The target was the cold shock-like protein CspA, a member of a family of small proteins that bind single-stranded nucleic acids. The site was a β-sheet face with exposed aromatic side chains, bordered by lysines and polar loops. The binder was a nanobody, numbered sequentially along its chain. All structures and binding effects here were model predictions and should not be taken for experimental findings.

Target: MATNIVGKVKWYNSTKNFGFIEQDNGGKDVFVHKSAIEAAGLHSLKERQEVIFDIEEKQGKAYAINLRVK

Starting nanobody: QVQLVESGGGLVQAGGSLRLSCAASGFTSDIYHMGWYRQAPGKEREFVAAIFVPLDSTYYADSVKGRFTISRDNAKNTVYLQMNSLKPEDTAVYYCAVTEYSSDGSGELYDYWGQGTQVTVSS

Computed backbone of the complex, before any changes:
């Protein structure tokens, strides 16, 4: 399990309730869902916002958990 | 080549039910969002219901909550909209929409739309 990954929000679509984070380390984009944003106590995410997160895989796709702002 | 084929539209009396289907094919990347939108004449296209595929999370417009149910067939990339307790205000062209994203490649978001299927609810 990858932990304490730093990245920047690439985009977030509030109508579709998901977005993607670009990892600083050059890995593949990691999806972020509304549920992780709400769990972090955040209202939304803005493009280019720096975040710290852990990566979990579901159905072979990397997604952000334990999200917090930098 | 990406194709979205809707079916199941038609004419129904108020209080009735219809089930819409959308068969999606030809995608080369991962599908993240599958859903339904509708557009009545002279109005903007509006969101109806969707599934966020990686987590199987469903979402509904307030106007259809409790009456419509979205589902999908994981094996076939087919999404369904069960519409119950239909009202004349549900009359619209219903569009299937799919969102594709490649996290390993270009990183571009692609939205695909079907041709639409007419739903007409008579009072």
């Amino acid at each position: 399990m990858a932990t304490n990954i730093v990245g920047k929000v690439k985009w977030y679509n509030s109508t579709k309730n998901f977005g993607f984070i670009e990892q600083d380390n050059g890995g593949k984009d990691v999806f972020v869902h509304k549920s992780a944003i709400e769990a972090a106590g955040l209202h939304s995410l803005k493009e280019r916002q720096e975040v710290i997160f852990d990566i979990e895989e579901k159905q072979g796709k990397a997604y952000a958990i334990n999200l917090r702002v930098k | 080549q990406v194709q979205l084929v809707e079916s199941g539209g038609g004419l129904v009396q108020a209080g009735g039910s219809l089930r819409l289907s959308c068969a999606a094919s030809g995608f080369t990347s991962d599908i993240y969002h599958m859903g339904w939108y509708r557009q009545a004449p002279g109005k903007e296209r509006e969101f109806v219901a969707a599934i966020f595929v990686p987590l199987d999370s469903t979402y509904y417009a307030d106007s259809v909550k409790g009456r419509f149910t979205i589902s999908r067939d994981n094996a076939k990339n087919t999404v369904y909209l069960q519409m119950n307790s239909l009202k004349p205000e549900d009359t619209a062209v219903y569009y299937c929409a799919v969102t594709e994203y490649s996290s390993d490649g270009s990183g571009e978001l692609y939205d695909y739309w079907g041709q639409g299927t007419q739903v007409t609810v008579s009072s």

The starting design, the first incumbent, touched the site with all three binding loops (CDR1, CDR2 and CDR3). Each variant was built on the incumbent and compared with it.

## Variant 1

The p.His33Glu/Thr99Ile/Gly105Asp variant's predicted grip was far looser than before. Binder His33 (CDR1) had packed against target Lys16, and Thr99 (CDR3) had hydrogen-bonded to it. The pose shifted: Glu33 bonded to the target's His33, while Ile99 and Asp105 found no stable partner. Losing the Lys16 contacts may have been costly.

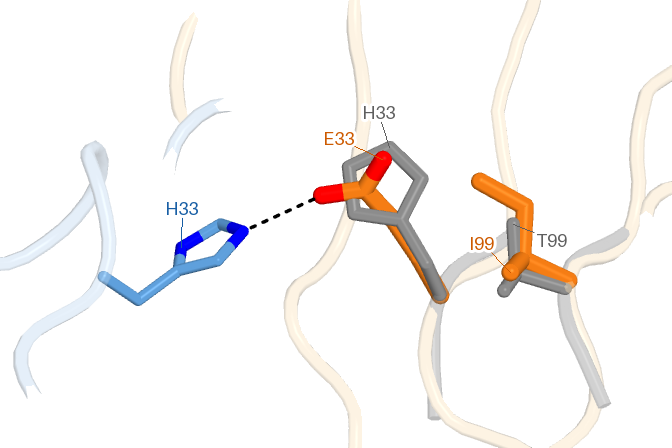
p.His33Glu/Thr99Ile near target His33, with the old binder laid onto the new pose (old side chains gray, new ones orange, target residues blue). Here and below, any dashes link polar atoms that lie close in one sampled model; some don't hold up in repeat predictions, and the text doesn't count them.

## Variant 2

p.His33Met/Tyr101Phe was predicted to be highly unfavorable for binding. Binder Tyr101 (CDR3) had rested on target Trp11 and Phe20 and hydrogen-bonded to Lys10 and Asp29. Both mutations removed polar groups, and the complex could not be modelled reliably. The incumbent stayed.

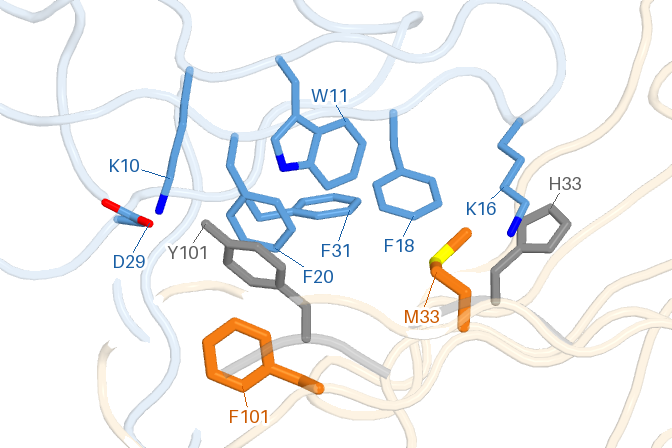
p.His33Met/Tyr101Phe with target Lys10, Trp11, Lys16, Phe20 and Asp29.

## Variant 3

Carrying p.Asp30Gln/Tyr32Ile/Tyr101Ile, the binder formed a much weaker predicted interaction than the incumbent, with an uncertain placement. In CDR1, Asp30 had touched target Lys61, and Tyr32 had covered Phe18, Phe20, Phe31 and Lys61. Isoleucines probably covered this aromatic face less well than flat rings.

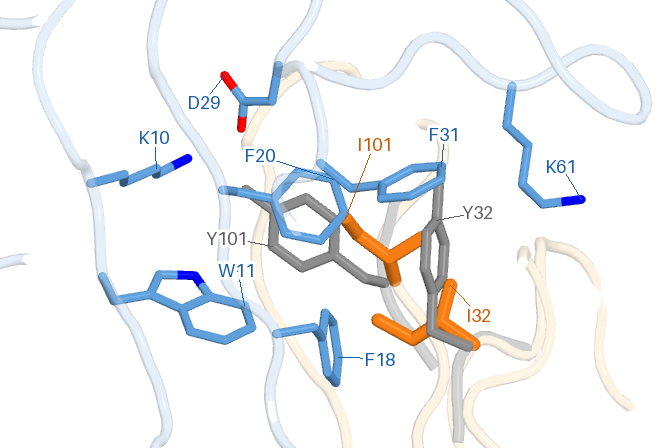
p.Tyr32Ile/Tyr101Ile laid onto the earlier pose, with target Trp11, Phe18, Phe20 and Phe31.

## Variant 4

The p.Pro54Tyr/Ser57Asn variant was expected to bind far more weakly than the incumbent. In CDR2, Pro54 had lain against target Phe31 and Lys61, while Ser57 only grazed target His33. No dependable pose emerged, perhaps because the loop needed proline's compact, rigid ring.

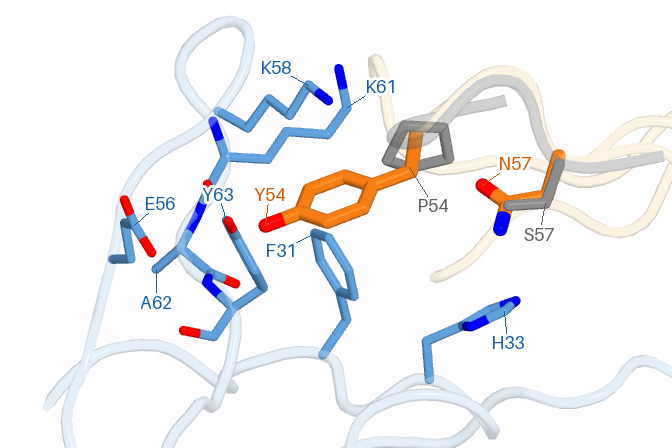
p.Pro54Tyr/Ser57Asn laid onto the earlier pose, with target Phe31, His33 and Lys61.

## Variant 5

The computed verdict on p.Asp30Glu/Ser57Asn/Tyr101Phe was sharply reduced binding. The mutations lengthened the acid beside target Lys61, enlarged a marginal contact and removed the hydroxyl of binder Tyr101. Modest as each was, together they left the docking unresolved.

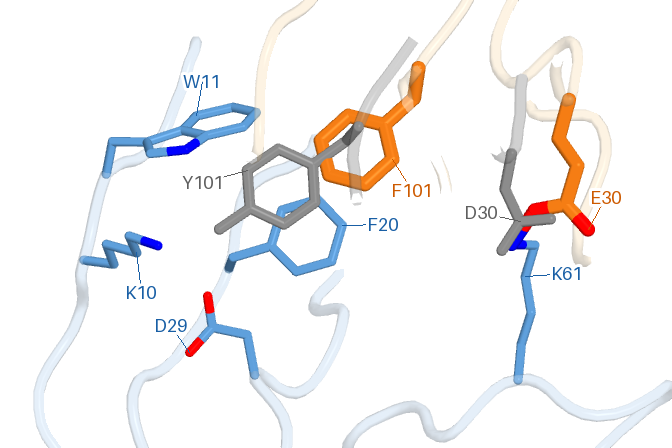
p.Asp30Glu/Tyr101Phe with target Lys10, Trp11, Phe20, Asp29 and Lys61.

## Variant 6

The p.Tyr32Trp/Phe52Ser variant's predicted grip was tighter than before, and it became the incumbent. Binder Trp32 kept the tyrosine's partners, plausibly covering them better with its larger ring. In CDR2, Phe52 had packed against target Phe18, Phe31 and His33, whereas Ser52 only brushed the last two. Elsewhere, binder Val53 reached target Lys61, Thr99 reached Phe18, and Leu55 traded Lys58 for Tyr63. Neither mutation was tested alone.

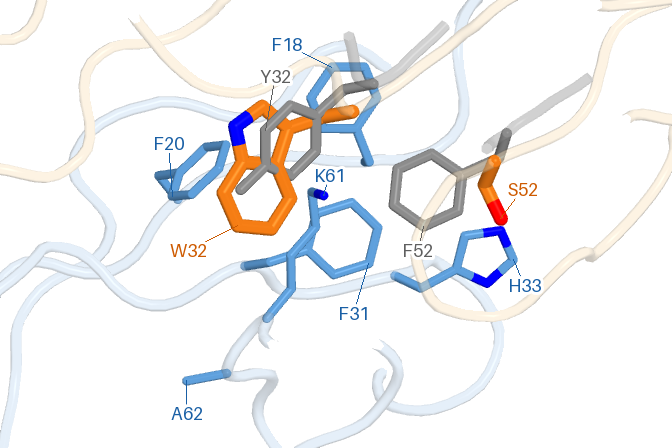
p.Tyr32Trp/Phe52Ser with target Phe18, Phe20, Phe31, His33 and Lys61.

## Variant 7

p.Ser52Phe/Ser57Ile/Gly107Glu was predicted to be favorable for binding, and this variant took over as incumbent, retaining Trp32. Binder Phe52 recovered its original contacts, and Ile57 lay against target His33, as the serine now had. In CDR3, Gly107 had only skimmed target Lys10, but Glu107 packed against Trp11 and hydrogen-bonded to Asn13.

Binder His33 also gained a hydrogen bond to the target's Lys16 backbone, and the backbone of Val53 and Pro54 bonded to target Gln59. The additions apparently outweighed the loss of the binder-to-target contacts Val53–Lys61 and Thr99–Phe18 and the Tyr101–Asp29 hydrogen bond.

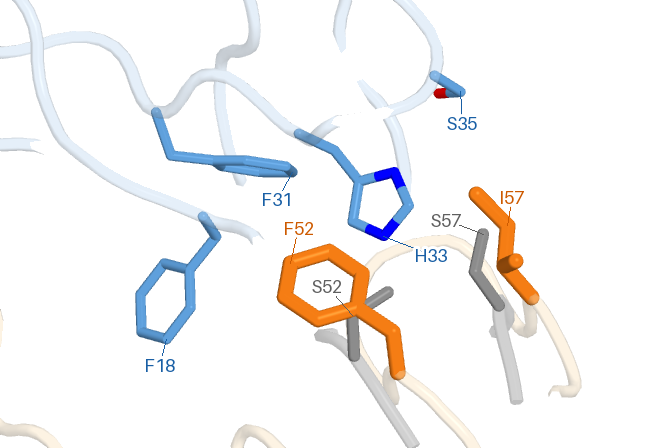
p.Ser52Phe/Ser57Ile with target Phe18, Phe31, His33 and Ser35.

## Variant 8

Carrying p.Phe52Leu/Asp56Trp, the binder formed a far weaker modelled interaction than the incumbent. Leu52 kept the phenylalanine's partners, but Trp56 (CDR2) scarcely met target Gln59, to which Asp56 had hydrogen-bonded. The backbone bonds to Gln59 vanished too, and binder Leu55 left target Phe31, although Thr99 regained Phe18. Since even serine had been tolerated at position 52, disruption around Gln59 seemed the likelier cause.

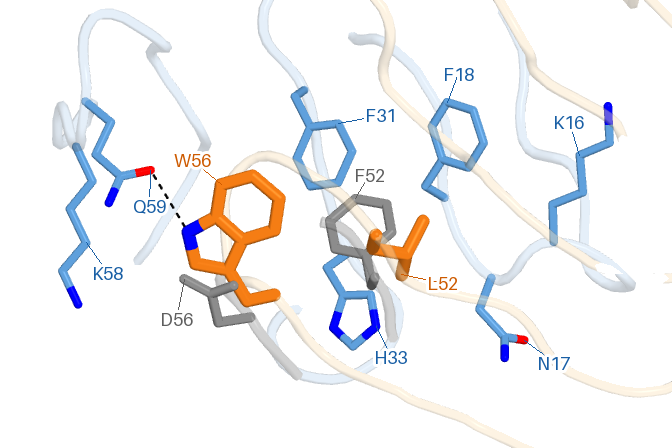
p.Phe52Leu/Asp56Trp with target Phe18, Phe31, His33 and Gln59.

## Variant 9

The p.Thr99Leu/Ser103Gln/Leu109Trp variant was expected to show much weaker binding than the incumbent, and its orientation was unclear. In CDR3, Ser103 had touched target Phe20, and Leu109 had nestled among Trp11, Asn13, Lys16 and Phe18. Larger residues may have crowded these spots, and leucine could not replace the hydroxyl of binder Thr99 beside target Lys16.

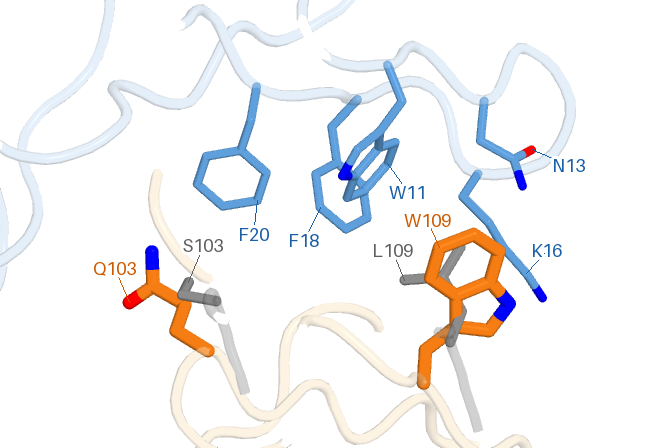
p.Ser103Gln/Leu109Trp with target Trp11, Asn13, Lys16, Phe18 and Phe20.

## Variant 10

The predicted verdict on p.Leu55Tyr/Tyr101Lys was greatly reduced binding, without a credible pose. Binder Leu55 had sat among target Phe31, His33, Lys58 and Tyr63, where tyrosine may have been too bulky. Lys101 replaced a ring that had covered target Trp11, Phe18 and Phe20 with a charge probably ill suited to that nonpolar patch.

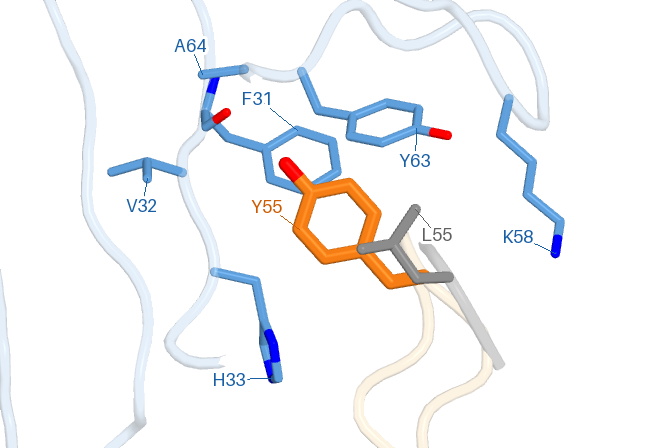
p.Leu55Tyr laid onto the earlier pose, with target Phe31, His33, Lys58 and Tyr63.

## Variant 11

The p.His33Lys/Leu55Val variant's computed grip was much looser than before, and no clear binding mode was found. Binder His33 had engaged target Lys16 and Phe18, so a lysine there risked charge repulsion. Valine may have been too short to fill the space of binder Leu55.

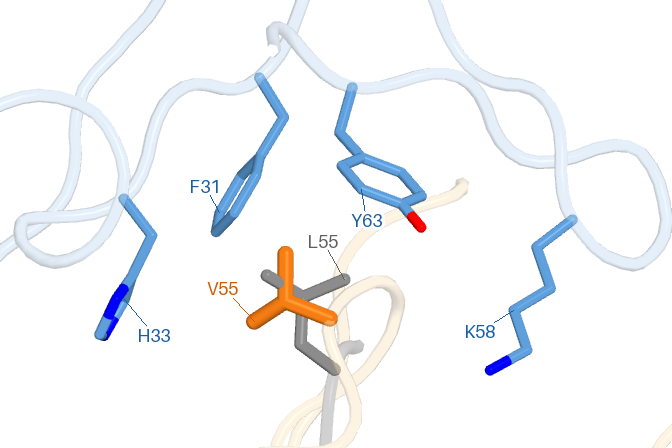
p.Leu55Val with target Phe31, His33, Lys58 and Tyr63.

## Variant 12

p.Leu55Phe/Thr99Val/Leu109Arg was predicted to be very unfavorable for binding. Valine kept the shape of binder Thr99 but lacked its hydroxyl, Arg109 brought positive charge toward target Lys16, and Phe55 put a rigid ring in leucine's niche. Any of these could explain why the model settled on no trustworthy arrangement.

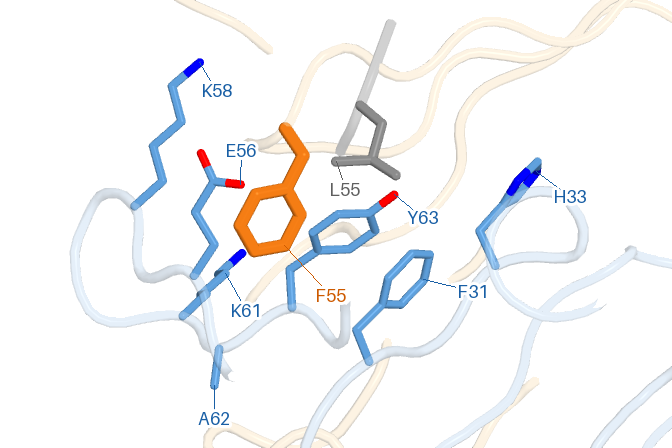
p.Leu55Phe with target Phe31, His33, Lys58 and Tyr63.

## Variant 13

Carrying p.Asp30Trp/Leu55Tyr/Tyr101Trp, the binder formed a predicted interaction far weaker than the incumbent's and could not be placed with confidence. Trp30 gave up the aspartate's salt bridge to target Lys61, and the other mutations enlarged residues that were already well packed. Extra aromatic bulk did not appear to help in itself.

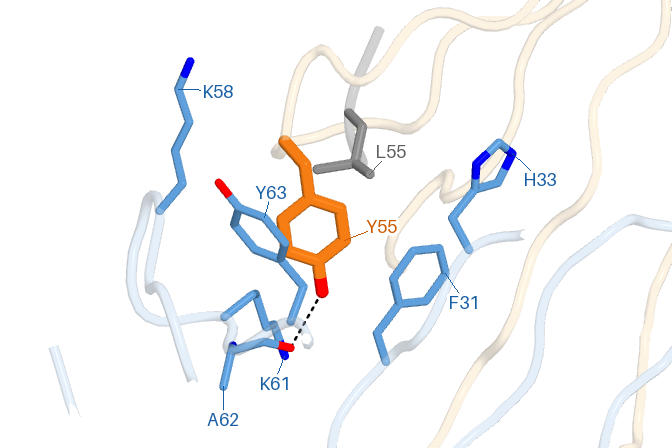
p.Leu55Tyr with target Phe31, His33, Lys58 and Tyr63.

## Variant 14

The p.Ile57Gln/Ser103Trp variant was expected to bind much more weakly than the incumbent. Gln57 made the contact with target His33 polar, and Trp103 placed a large ring where serine had met target Phe20. The pose was doubtful, but serine had also served at position 57, so crowding at 103 was a plausible cause.

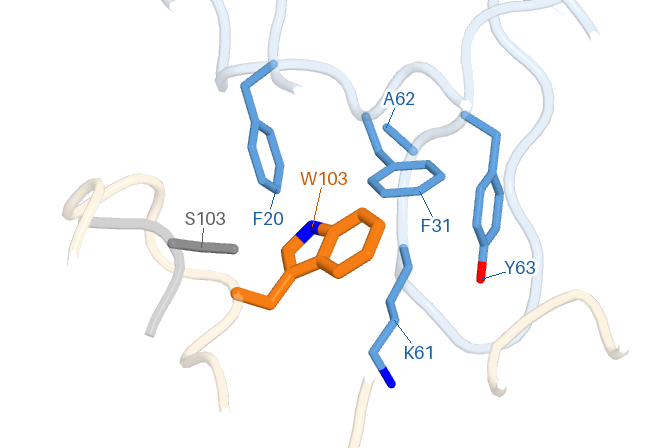
p.Ser103Trp with target Phe20, Phe31, Lys61 and Tyr63.

## Variant 15

The modelled verdict on p.Trp32Leu/Asp56Glu/Gly105Tyr was heavily reduced binding, with no reliable geometry. Leu32 removed the ring spanning the target's phenylalanines, and Glu56 lengthened the partner of target Gln59. Tyr105 added bulk where glycine had passed close to target Lys10, Trp11 and Asp29. As in variant 3, lost aromatic coverage may have contributed.

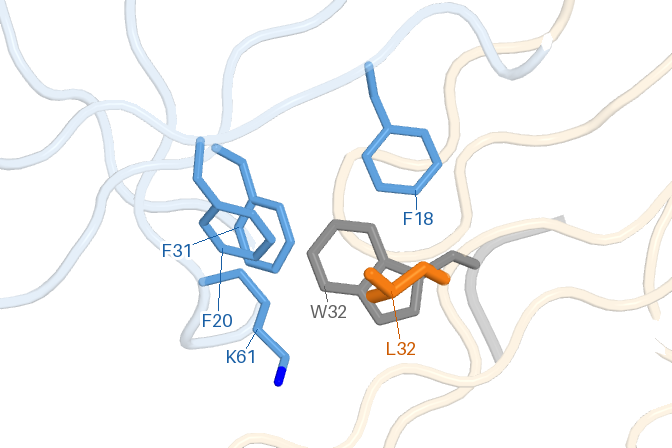
p.Trp32Leu with target Phe18, Phe20, Phe31 and Lys61.

## Variant 16

The p.Phe52Trp/Pro54Met/Asp111Glu variant's predicted grip was far looser than before, and its position remained uncertain. Trp52 needed more room against target Phe18, Phe31 and His33, and Met54 removed proline's constraint on CDR2. In CDR3, Glu111 kept the charge of the aspartate that had salt-bridged target Lys16, but changed its reach.

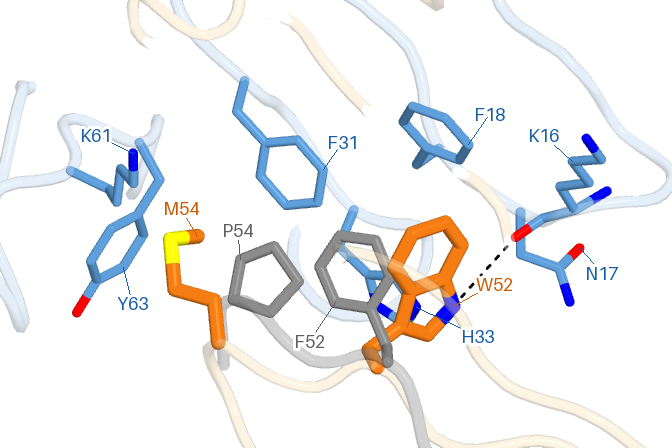
p.Phe52Trp/Pro54Met with target Phe18, Phe31, His33 and Lys61.

## Variant 17

p.His33Asn/Pro54Glu/Leu109Ile was computed to be strongly unfavorable for binding. Binder Asn33 kept target Phe18 but lost Lys16, Glu54 touched Gln59 and Lys61 but left Phe31, and Ile109 retained only Trp11. Binder Leu55 slipped off target His33 and Lys58, and the backbone bonds to Gln59 disappeared. New binder-to-target contacts, an Asp56–Lys58 salt bridge and Tyr59–Asn17 packing, apparently could not compensate.

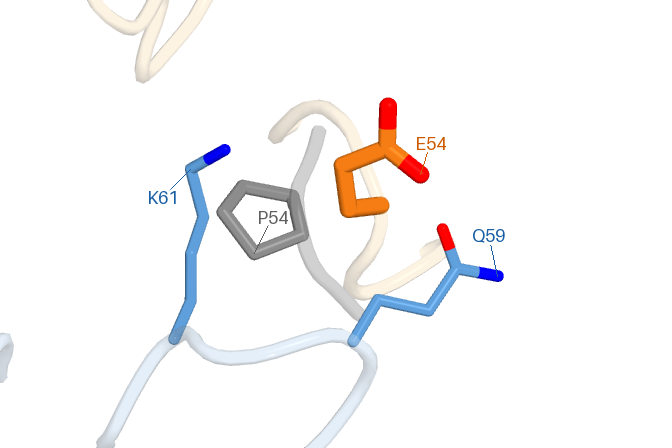
p.Pro54Glu with target Gln59 and Lys61, the old binder laid onto the new pose.

## Variant 18

Carrying p.Asp30Asn/Pro54Glu/Glu107Ser, the binder formed a much weaker predicted interaction than the incumbent, with no convincing pose. Asn30 lacked the charge to pair with target Lys61, and Glu54 again displaced the proline. Ser107 was probably too short to reach target Trp11 and Asn13 as glutamate had.

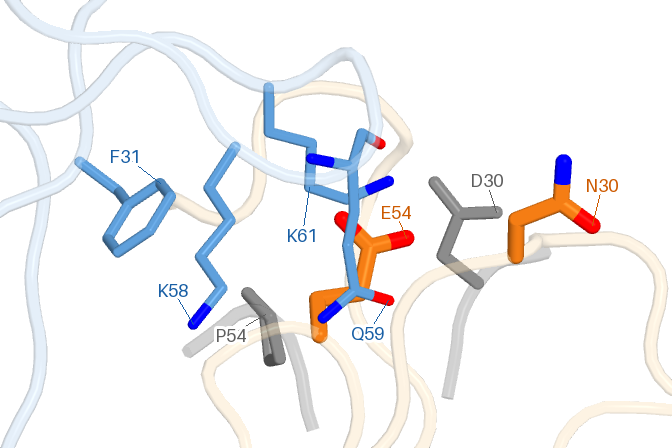
p.Asp30Asn/Pro54Glu laid onto the earlier pose, with target Phe31, Lys58, Gln59 and Lys61.

## What the predictions favored

The best design was variant 7, which differed from the start by p.Tyr32Trp/Ser57Ile/Gly107Glu. Its predicted binding was far better than the start's, and its interface was modelled with confidence.

Final nanobody: QVQLVESGGGLVQAGGSLRLSCAASGFTSDIWHMGWYRQAPGKEREFVAAIFVPLDITYYADSVKGRFTISRDNAKNTVYLQMNSLKPEDTAVYYCAVTEYSSDGSEELYDYWGQGTQVTVSS

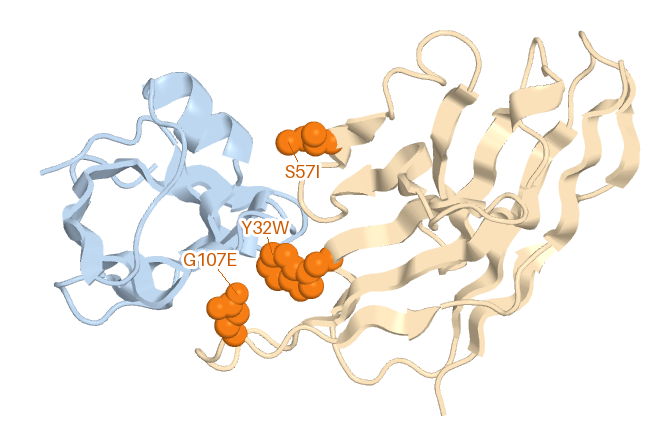
The final complex, with the target pale blue, the binder pale orange and the side chains that differ from the start as orange spheres.

Because mutations always came in groups, preferences at single positions were inferences. The predictions favored covering the target's Trp11, Phe18, Phe20 and Phe31 with binder rings: tryptophan at 32, tyrosine at 101 and phenylalanine at the more forgiving 52. Around these, they favored closely fitting nonpolar residues, namely Pro54, Leu55 and Leu109, with Ile57 against target His33.

At the rim, the models favored polar partners. Binder Asp30 paired with target Lys61, while His33, Thr99 and Asp111 held target Lys16. Binder Asp56 and the CDR2 backbone bonded to target Gln59, Tyr59 to target His33, and Glu107 to target Asn13.

The predictions argued against aliphatic residues at binder positions 32 and 101, replacing Pro54, reshaping Leu55 or Leu109, adding bulk at 56, 103 or 105, removing the Thr99 hydroxyl, and placing positive charge near target Lys16.